# Nanobody Side Chains at the Surface of a YlxR Domain

An arginine stands out from a loop of the YlxR domain-containing protein from Chloroflexota, placing a long, charged side chain beside a helix rich in alanine. This surface is the target of the nanobody examined here. All structures are models, and every effect on binding is predicted from them rather than measured.

Target sequence: MAATQPARRKHTPQRTCIVCRGQFDKRRLTRIVRTPDAGVLVDPTGKRNGRGAYLCDQPACWAKVIRHAGILNQALNAAVTEAELAAIAADPRRPTGSEVE

Starting nanobody: QVQLVESGGGLVQAGDSLRLACAASGITGKLVAMGWFRQAPGKEREYIARIFMIVDATYYADSVKGRYTISRDNAKNTAYLQMNSLKPEDTANYYCAAEALRLSGSGGSLNFYWGQGTQVTVSS

A model of the two together, with the target as the first chain:
Amino acid sequence: MAATQPARRKHTPQRTCIVCRGQFDKRRLTRIVRTPDAGVLVDPTGKRNGRGAYLCDQPACWAKVIRHAGILNQALNAAVTEAELAAIAADPRRPTGSEVE
Amino acid sequence: QVQLVESGGGLVQAGDSLRLACAASGITGKLVAMGWFRQAPGKEREYIARIFMIVDATYYADSVKGRYTISRDNAKNTAYLQMNSLKPEDTANYYCAAEALRLSGSGGSLNFYWGQGTQVTVSS
């Protein structure tokens, strides 16, 4: 019986949030991907083909990406449509905003 | 002007059910989520249920999971909260909340709205 596994990492690799530039455990980030044939979308498994960018779990970072689509356009070399932006805003991984009047 | 109108609150006995409704009007963008907070006297607000209006996804706080069910009617911009097996500790003011995305050519903004609340009182 062969040794079955290389030494297992206890932590996932770090990734940088495209908004705040903080480094976080990859598991705390949401990947947004420009796919070759389905446009720009949230990639919850991290397994979709395409150019990706990461967004942390802070509500302010999600709000900023939604407010300024240019952030995603630059990061993904894309022209994010209104429909794609609406789908990102409606994604259940977006943290609940805390602003109440 | 955005308005959220809650209805369905009242006085009930422990073990009873209530159904809350919240109708949103005046939304100038895309309604992406609706839900409820509750606040009992002397306690912090608790976001207890949320439903996404575009995708099939819901959230429930542990305190209500299995007893409360949130649903929606997109044609009416309305969310419903079915509250079963009510307990005295469910007594609170229940506030409807809505999240709307307003798009402008270079991006969008998320706006958060909430209503004036409806009282639910559960007696033993």

Numbering is sequential along each chain. At the outset, the binder's Glu99 forms a salt bridge with that arginine, target Arg94. Binder Lys30 and Val32 in CDR1, Phe52 and Ile54 in CDR2, and Leu101 and Leu103 in CDR3 lie along the target helix from Glu82 to Ala90. Binder Ser106 and Gly108 make main-chain hydrogen bonds with target Ala69 and Ile66, respectively. Each candidate is built from, and compared with, the best design so far, called the baseline.

## The arginine loop and the main-chain contacts

Taken together, R50Y and G108E appear to disfavor predicted binding. In the baseline, binder Arg50 hydrogen-bonds to target Thr96 while lying near the like-charged Arg94, and Gly108 pairs with the target backbone. The candidate cannot be placed reliably, so neither change can be singled out, and both are dropped.

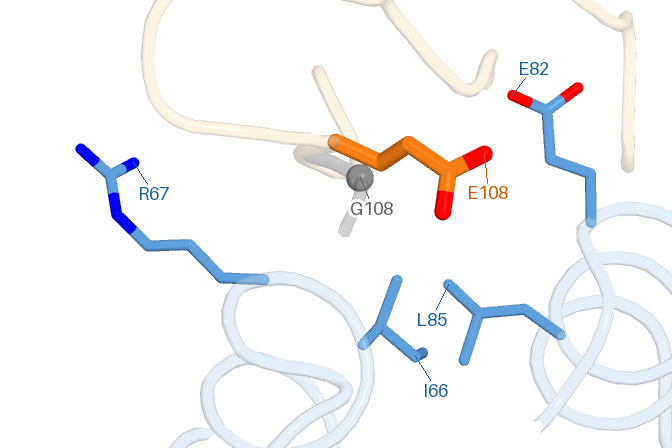
G108E overlaid on the earlier pose, with the old residue gray, the new one orange, and target Ile66, Arg67, Glu82 and Leu85 blue. Throughout, dashed lines are the polar contacts of just the one model drawn; some don't hold up in repeat predictions, and the text doesn't count them.

For this binder, L110K is predicted to hinder binding. Binder Leu110 rests against target Arg94, whereas the lysine variant finds no dependable pose. Repulsion between the two positive charges is a plausible cause, and leucine stays.

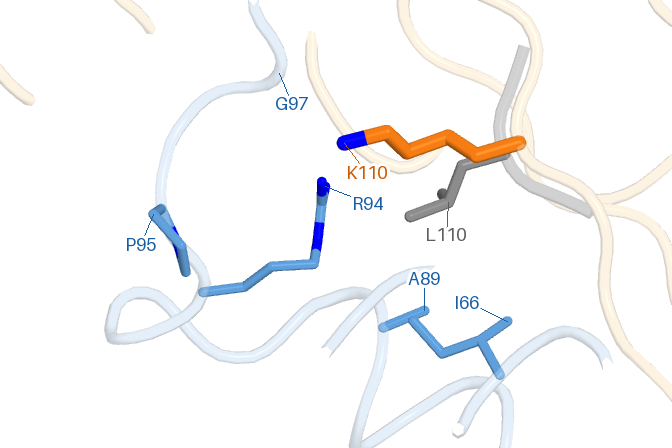
L110K overlaid on the earlier pose, near target Ile66, Ala89 and Arg94.

## The alanine-rich helix

Introducing V32I and G107I is expected to raise binding to the target. Binder Ile32 touches target Ala90 as valine did, and Ile107 only grazes target Arg67 and His68. Elsewhere, binder Lys30 and Leu101 gain contacts with target Glu82 and Leu85, respectively, and Leu103 gains a backbone hydrogen bond to that glutamate, while some packing against target Pro92 and Arg94 is lost. The loops may settle differently along the helix, though neither change can take sole credit. Both enter the baseline.

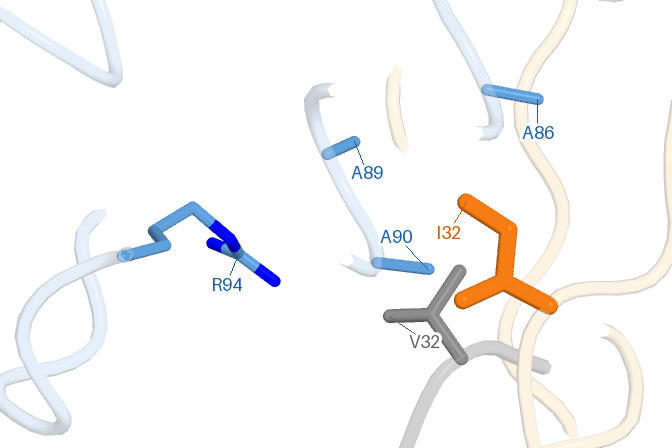
V32I beside target Ala86, Ala89, Ala90 and Arg94.

For the variant with L103I and G108H, predicted binding deteriorates sharply. Binder Leu103 lies against target Thr81, Glu82 and Leu85, and Gly108 bonds to the backbone of target Ile66 and Arg67. Branching near the main chain at one position, or bulk at the other, could disturb these contacts, but no trustworthy pose shows which. The baseline stands.

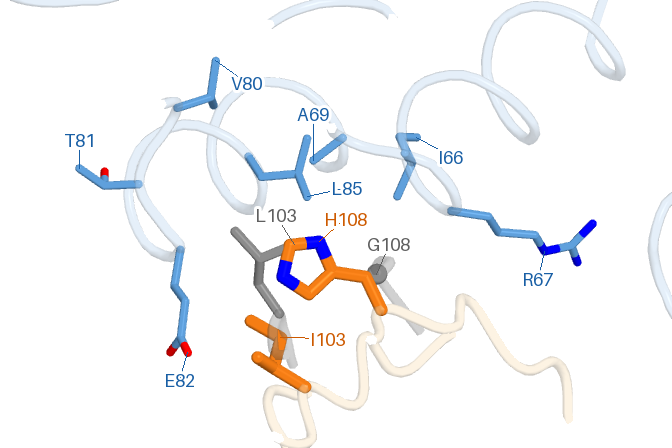
L103I and G108H with target Ile66, Arg67, Thr81, Glu82 and Leu85.

Taken as a pair, G29Y and L101S appear to disfavor computed binding strongly. Binder Gly29 scarcely reaches target Glu82, while Leu101 covers target Leu85 and Ala86. Serine would give up much of that nonpolar contact, but the pose is uncertain and the tyrosine may also contribute. Neither is kept.

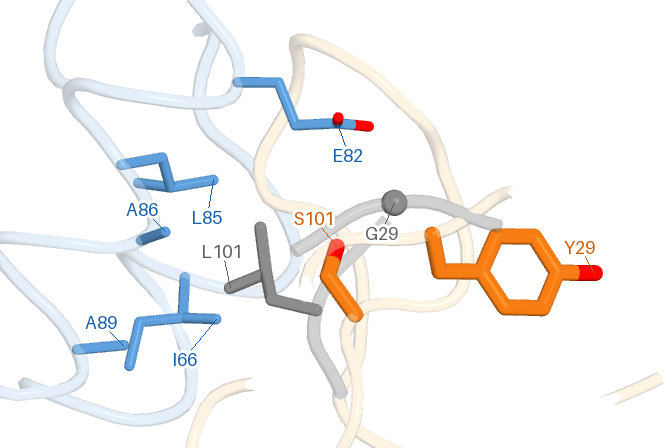
G29Y and L101S overlaid on the earlier pose, near target Glu82, Leu85 and Ala86.

For this binder, K30N is modelled as binding-neutral. Binder Lys30 lies against target Glu82 and Ala86; asparagine keeps the alanine contact and hydrogen-bonds to the glutamate. One polar side chain seems to serve about as well as the other, and lysine remains.

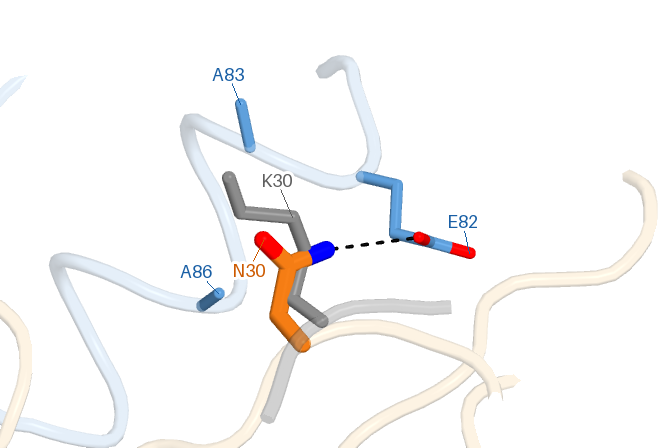
K30N beside target Glu82, Ala83 and Ala86.

## The end of the helix and the adjoining loop

Introducing F52Y is predicted to raise binding. Binder Phe52 contacts target Ala90, and tyrosine extends that contact to Pro92, while binder Arg50 no longer sits close to target Arg94. Aromatic rings pair well with proline, so added packing and reduced repulsion may both contribute. The tyrosine is carried forward.

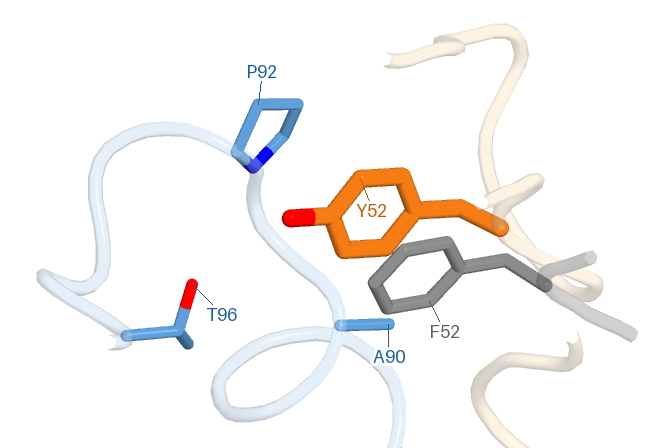
F52Y with target Ala90, Pro92 and Thr96.

For the A33K variant, modelled binding to the target probably improves. Binder Ala33 has no consistent target contact, and lysine brings a positive charge near target Arg94. That normally unfavorable proximity does not explain the gain, but Lys33 joins the baseline.

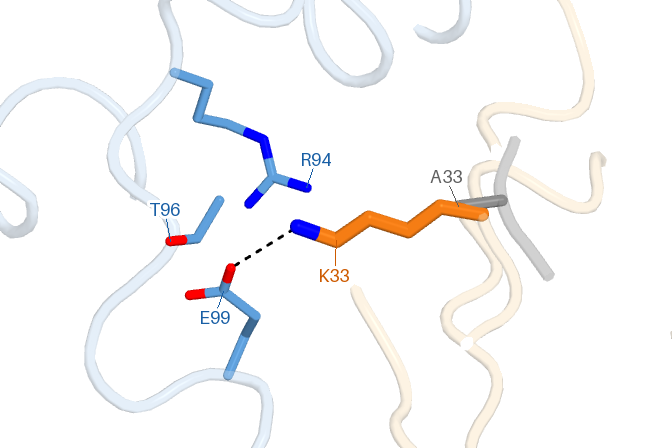
A33K with target Arg94, Thr96 and Glu99.

## CDR3 between the target helices

Taken on its own, I107Q appears binding-neutral in the model. Binder Ile107 brushes target Arg67 and His68, and glutamine brushes only the arginine. Target Glu101 gains a contact with binder Phe112 but also comes near the like-charged binder Glu99, effects that may offset each other. Isoleucine stays.

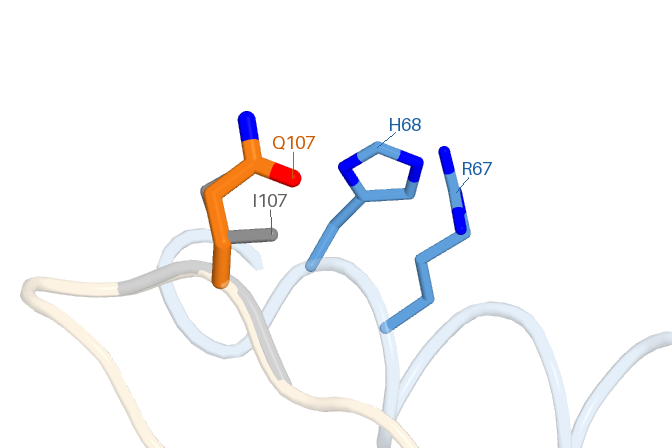
I107Q beside target Arg67 and His68.

For this binder, G108D is predicted to hinder binding severely. Glycine's main-chain hydrogen bonds to target Ile66 and Arg67 give way to glancing contacts, and other binder residues lose packing against target Thr81, Glu82 and Leu85. A new backbone hydrogen bond between binder Leu110 and target Arg67 does not compensate. Close backbone pairing probably depends on having no side chain here, and glycine is retained.

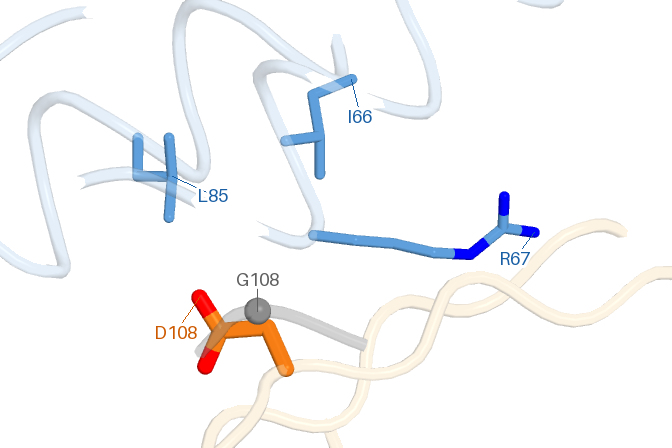
G108D with target Ile66, Arg67 and Leu85.

Introducing L101A is expected to lower binding greatly. Leucine covers target Leu85 and Ala86, whereas alanine only skims Ile66 and Ala89. Binder Gly108 also loses its bond to target Ile66, although binder Leu110 gains contacts with target Ala63 and Arg67. A methyl group seems too small to hold CDR3 in position, and the change is discarded.

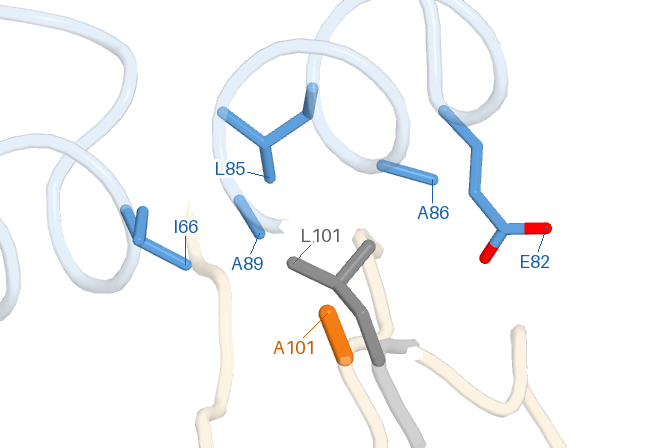
L101A among target Ile66, Leu85, Ala86 and Ala89.

For the variant with K33Q and L101D, computed binding deteriorates steeply. The changes remove the binder's lysine near target Arg94 and its leucine against target Leu85 and Ala86, and no reliable pose results. Burying a carboxylate on that nonpolar surface would be costly, though losing the lysine may matter too. The baseline is unchanged.

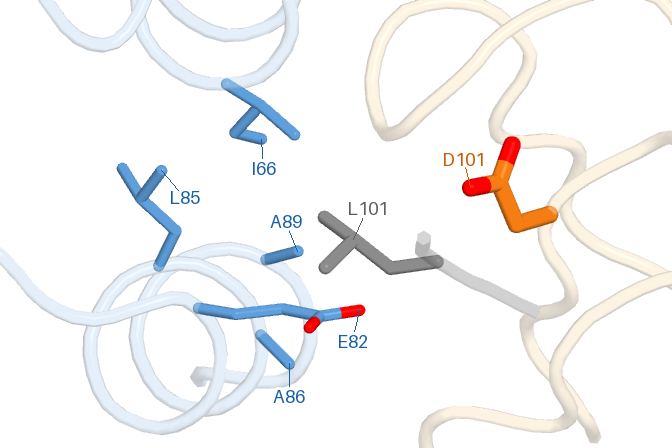
L101D among target Ile66, Glu82, Leu85 and Ala86.

Taken on its own, L101F appears to favor predicted binding. Phenylalanine preserves leucine's contacts with target Leu85 and Ala86 and adds Ile66 and Glu82, spanning both helices. The broader packing presumably outweighs two losses, the contact of binder Leu103 with target Thr81 and the bond from binder Gly108 to target Ile66. Phe101 enters the baseline.

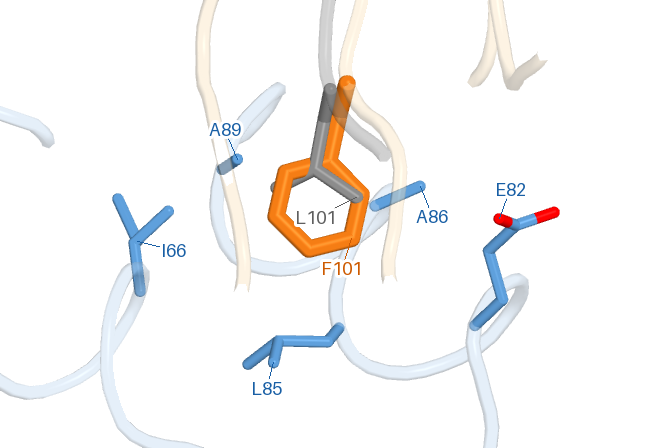
L101F among target Ile66, Glu82, Leu85 and Ala86.

## The rim and the helical face

For this binder, F112N is predicted to be binding-neutral. Neither side chain holds a lasting contact with the target in this background, which may explain the tolerance. Binder Lys30 and Ile54 lose contact with target Ala83 and Ala87, respectively, at no evident cost. Phenylalanine remains.

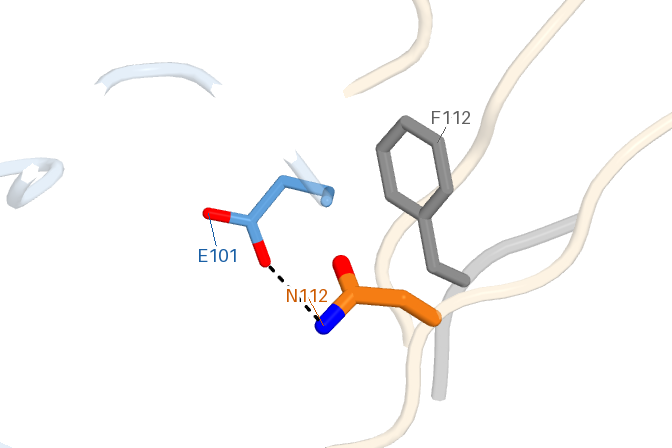
F112N with target Glu101.

Introducing K30N into the present baseline is expected to leave binding intact. Lysine now touches target Glu82, Ala83 and Ala86, while asparagine reaches only Ala86. The extra contacts seem to add little, and the baseline keeps its lysine.

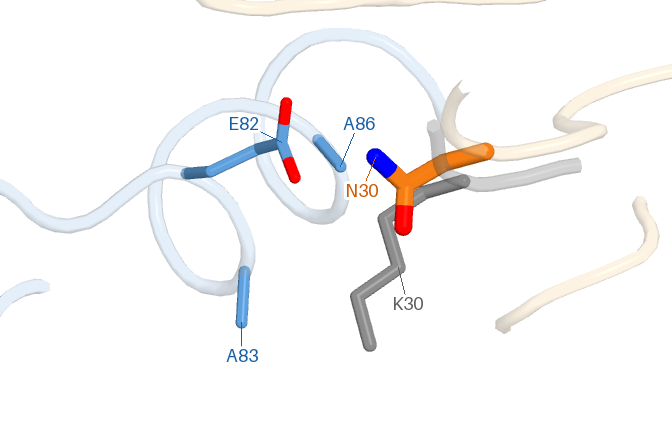
K30N with target Glu82, Ala83 and Ala86.

For the I107T variant, modelled binding probably persists unchanged. Threonine retains isoleucine's faint contact with target Arg67 and loses that with His68. As with glutamine, the result suggests that this position needs no large hydrophobic group. The change is not adopted.

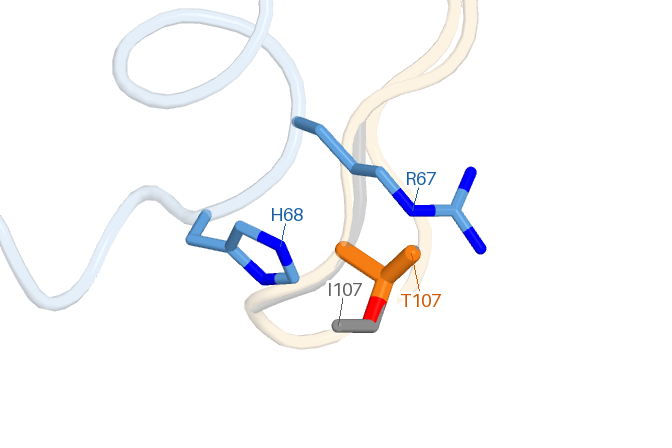
I107T beside target Arg67 and His68.

Taken on its own, the reversion I32V appears neutral for predicted binding. Valine still meets target Ala86 and Ala90 but misses Ala89, and binder Leu110 loses contact with target Ile66. The earlier paired gain may therefore owe more to replacing binder Gly107, although the background has since changed. Ile32 stays.

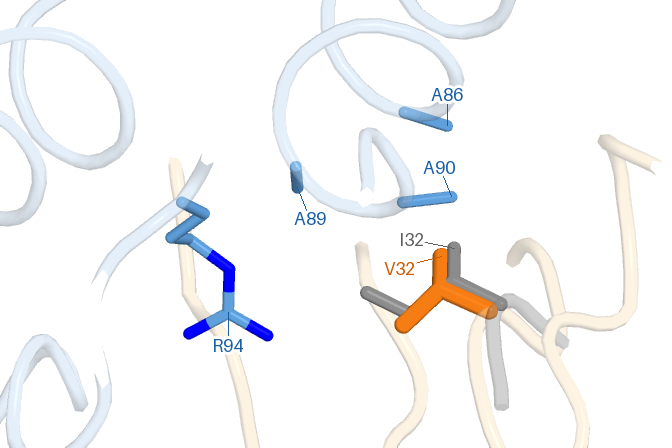
I32V beside target Ala86, Ala89, Ala90 and Arg94.

For this binder, F101Y is computed to be binding-neutral. Tyrosine keeps the ring's contacts with target Ile66, Glu82, Leu85 and Ala86 and adds a hydrogen bond to the Ile66 backbone. That bond may merely repay the cost of removing water from the hydroxyl. Phenylalanine is retained.

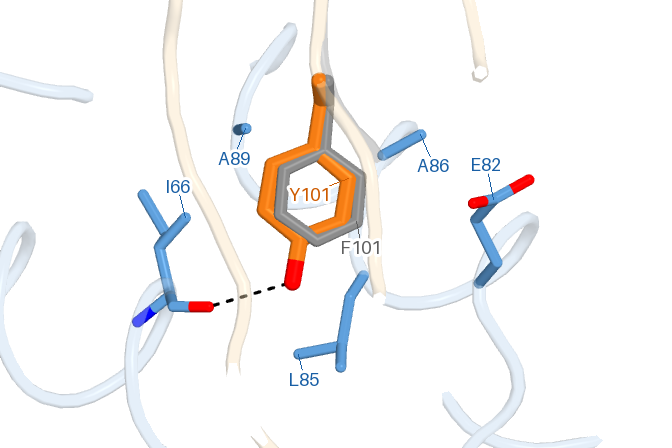
F101Y among target Ile66, Glu82, Leu85 and Ala86.

Introducing K30N with A100V is predicted to leave binding intact. Asparagine gives up lysine's contact with target Ala83, keeps those with Glu82 and Ala86, and hydrogen-bonds to the glutamate. Binder position 100 makes no persistent target contact as either alanine or valine. Neither change is carried forward.

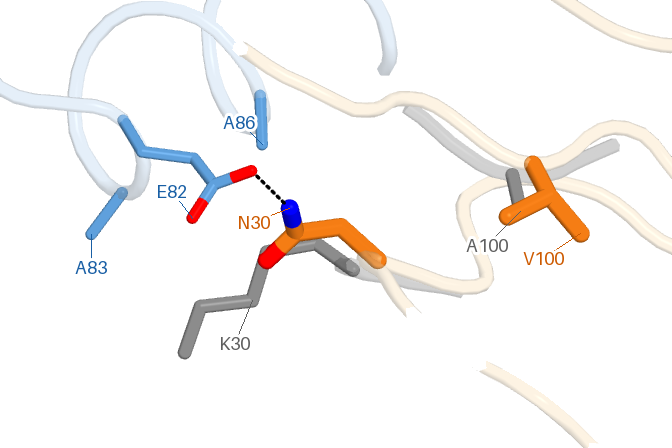
K30N and A100V with target Glu82, Ala83 and Ala86.

## The assembled interface

The best design overall is the L101F candidate, which also carries V32I, A33K, F52Y and G107I. Its predicted binding is far better than that of the starting nanobody, and its interface is modelled with confidence.

Final sequence: QVQLVESGGGLVQAGDSLRLACAASGITGKLIKMGWFRQAPGKEREYIARIYMIVDATYYADSVKGRYTISRDNAKNTAYLQMNSLKPEDTANYYCAAEAFRLSGSIGSLNFYWGQGTQVTVSS

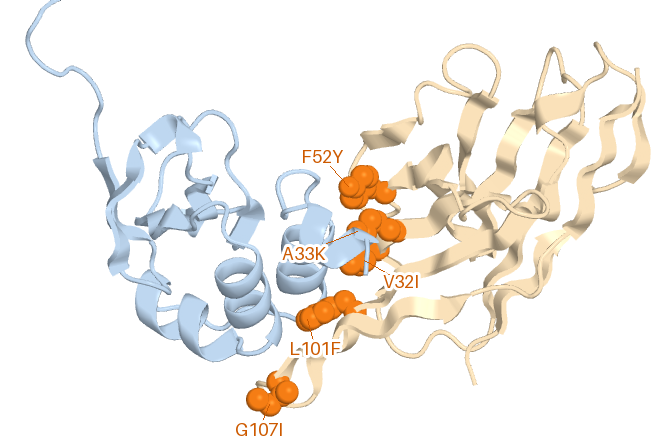
The final complex, with the target pale blue, the binder pale orange, and side chains that differ from the start as orange spheres.

The predictions favor an aromatic ring at binder position 101, either phenylalanine or tyrosine, lying across target Ile66, Glu82, Leu85 and Ala86. They also favor glycine at 108, whose backbone pairs with target Arg67, alongside backbone hydrogen bonds linking binder Ser106 to target Ala69 and binder Leu103 to target Glu82.

Toward the end of the helix, the models accept valine or isoleucine at binder position 32 against the target's alanines, and prefer tyrosine to phenylalanine at 52 against target Ala90 and Pro92. Binder Glu99 retains its salt bridge with target Arg94. Lysine is favored at binder position 33, possibly because it can reach target Glu99, with which it forms a salt bridge in the final model. Binder positions 30, 107 and 112 tolerate the polar replacements tried.

The predictions argue most strongly against small or acidic residues at binder position 101 and against replacing Gly108, and they also disfavor lysine at 110. The modelled preference is for broad nonpolar packing on the helices, close backbone pairing beside them, and complementary charges around target Arg94 and Glu99.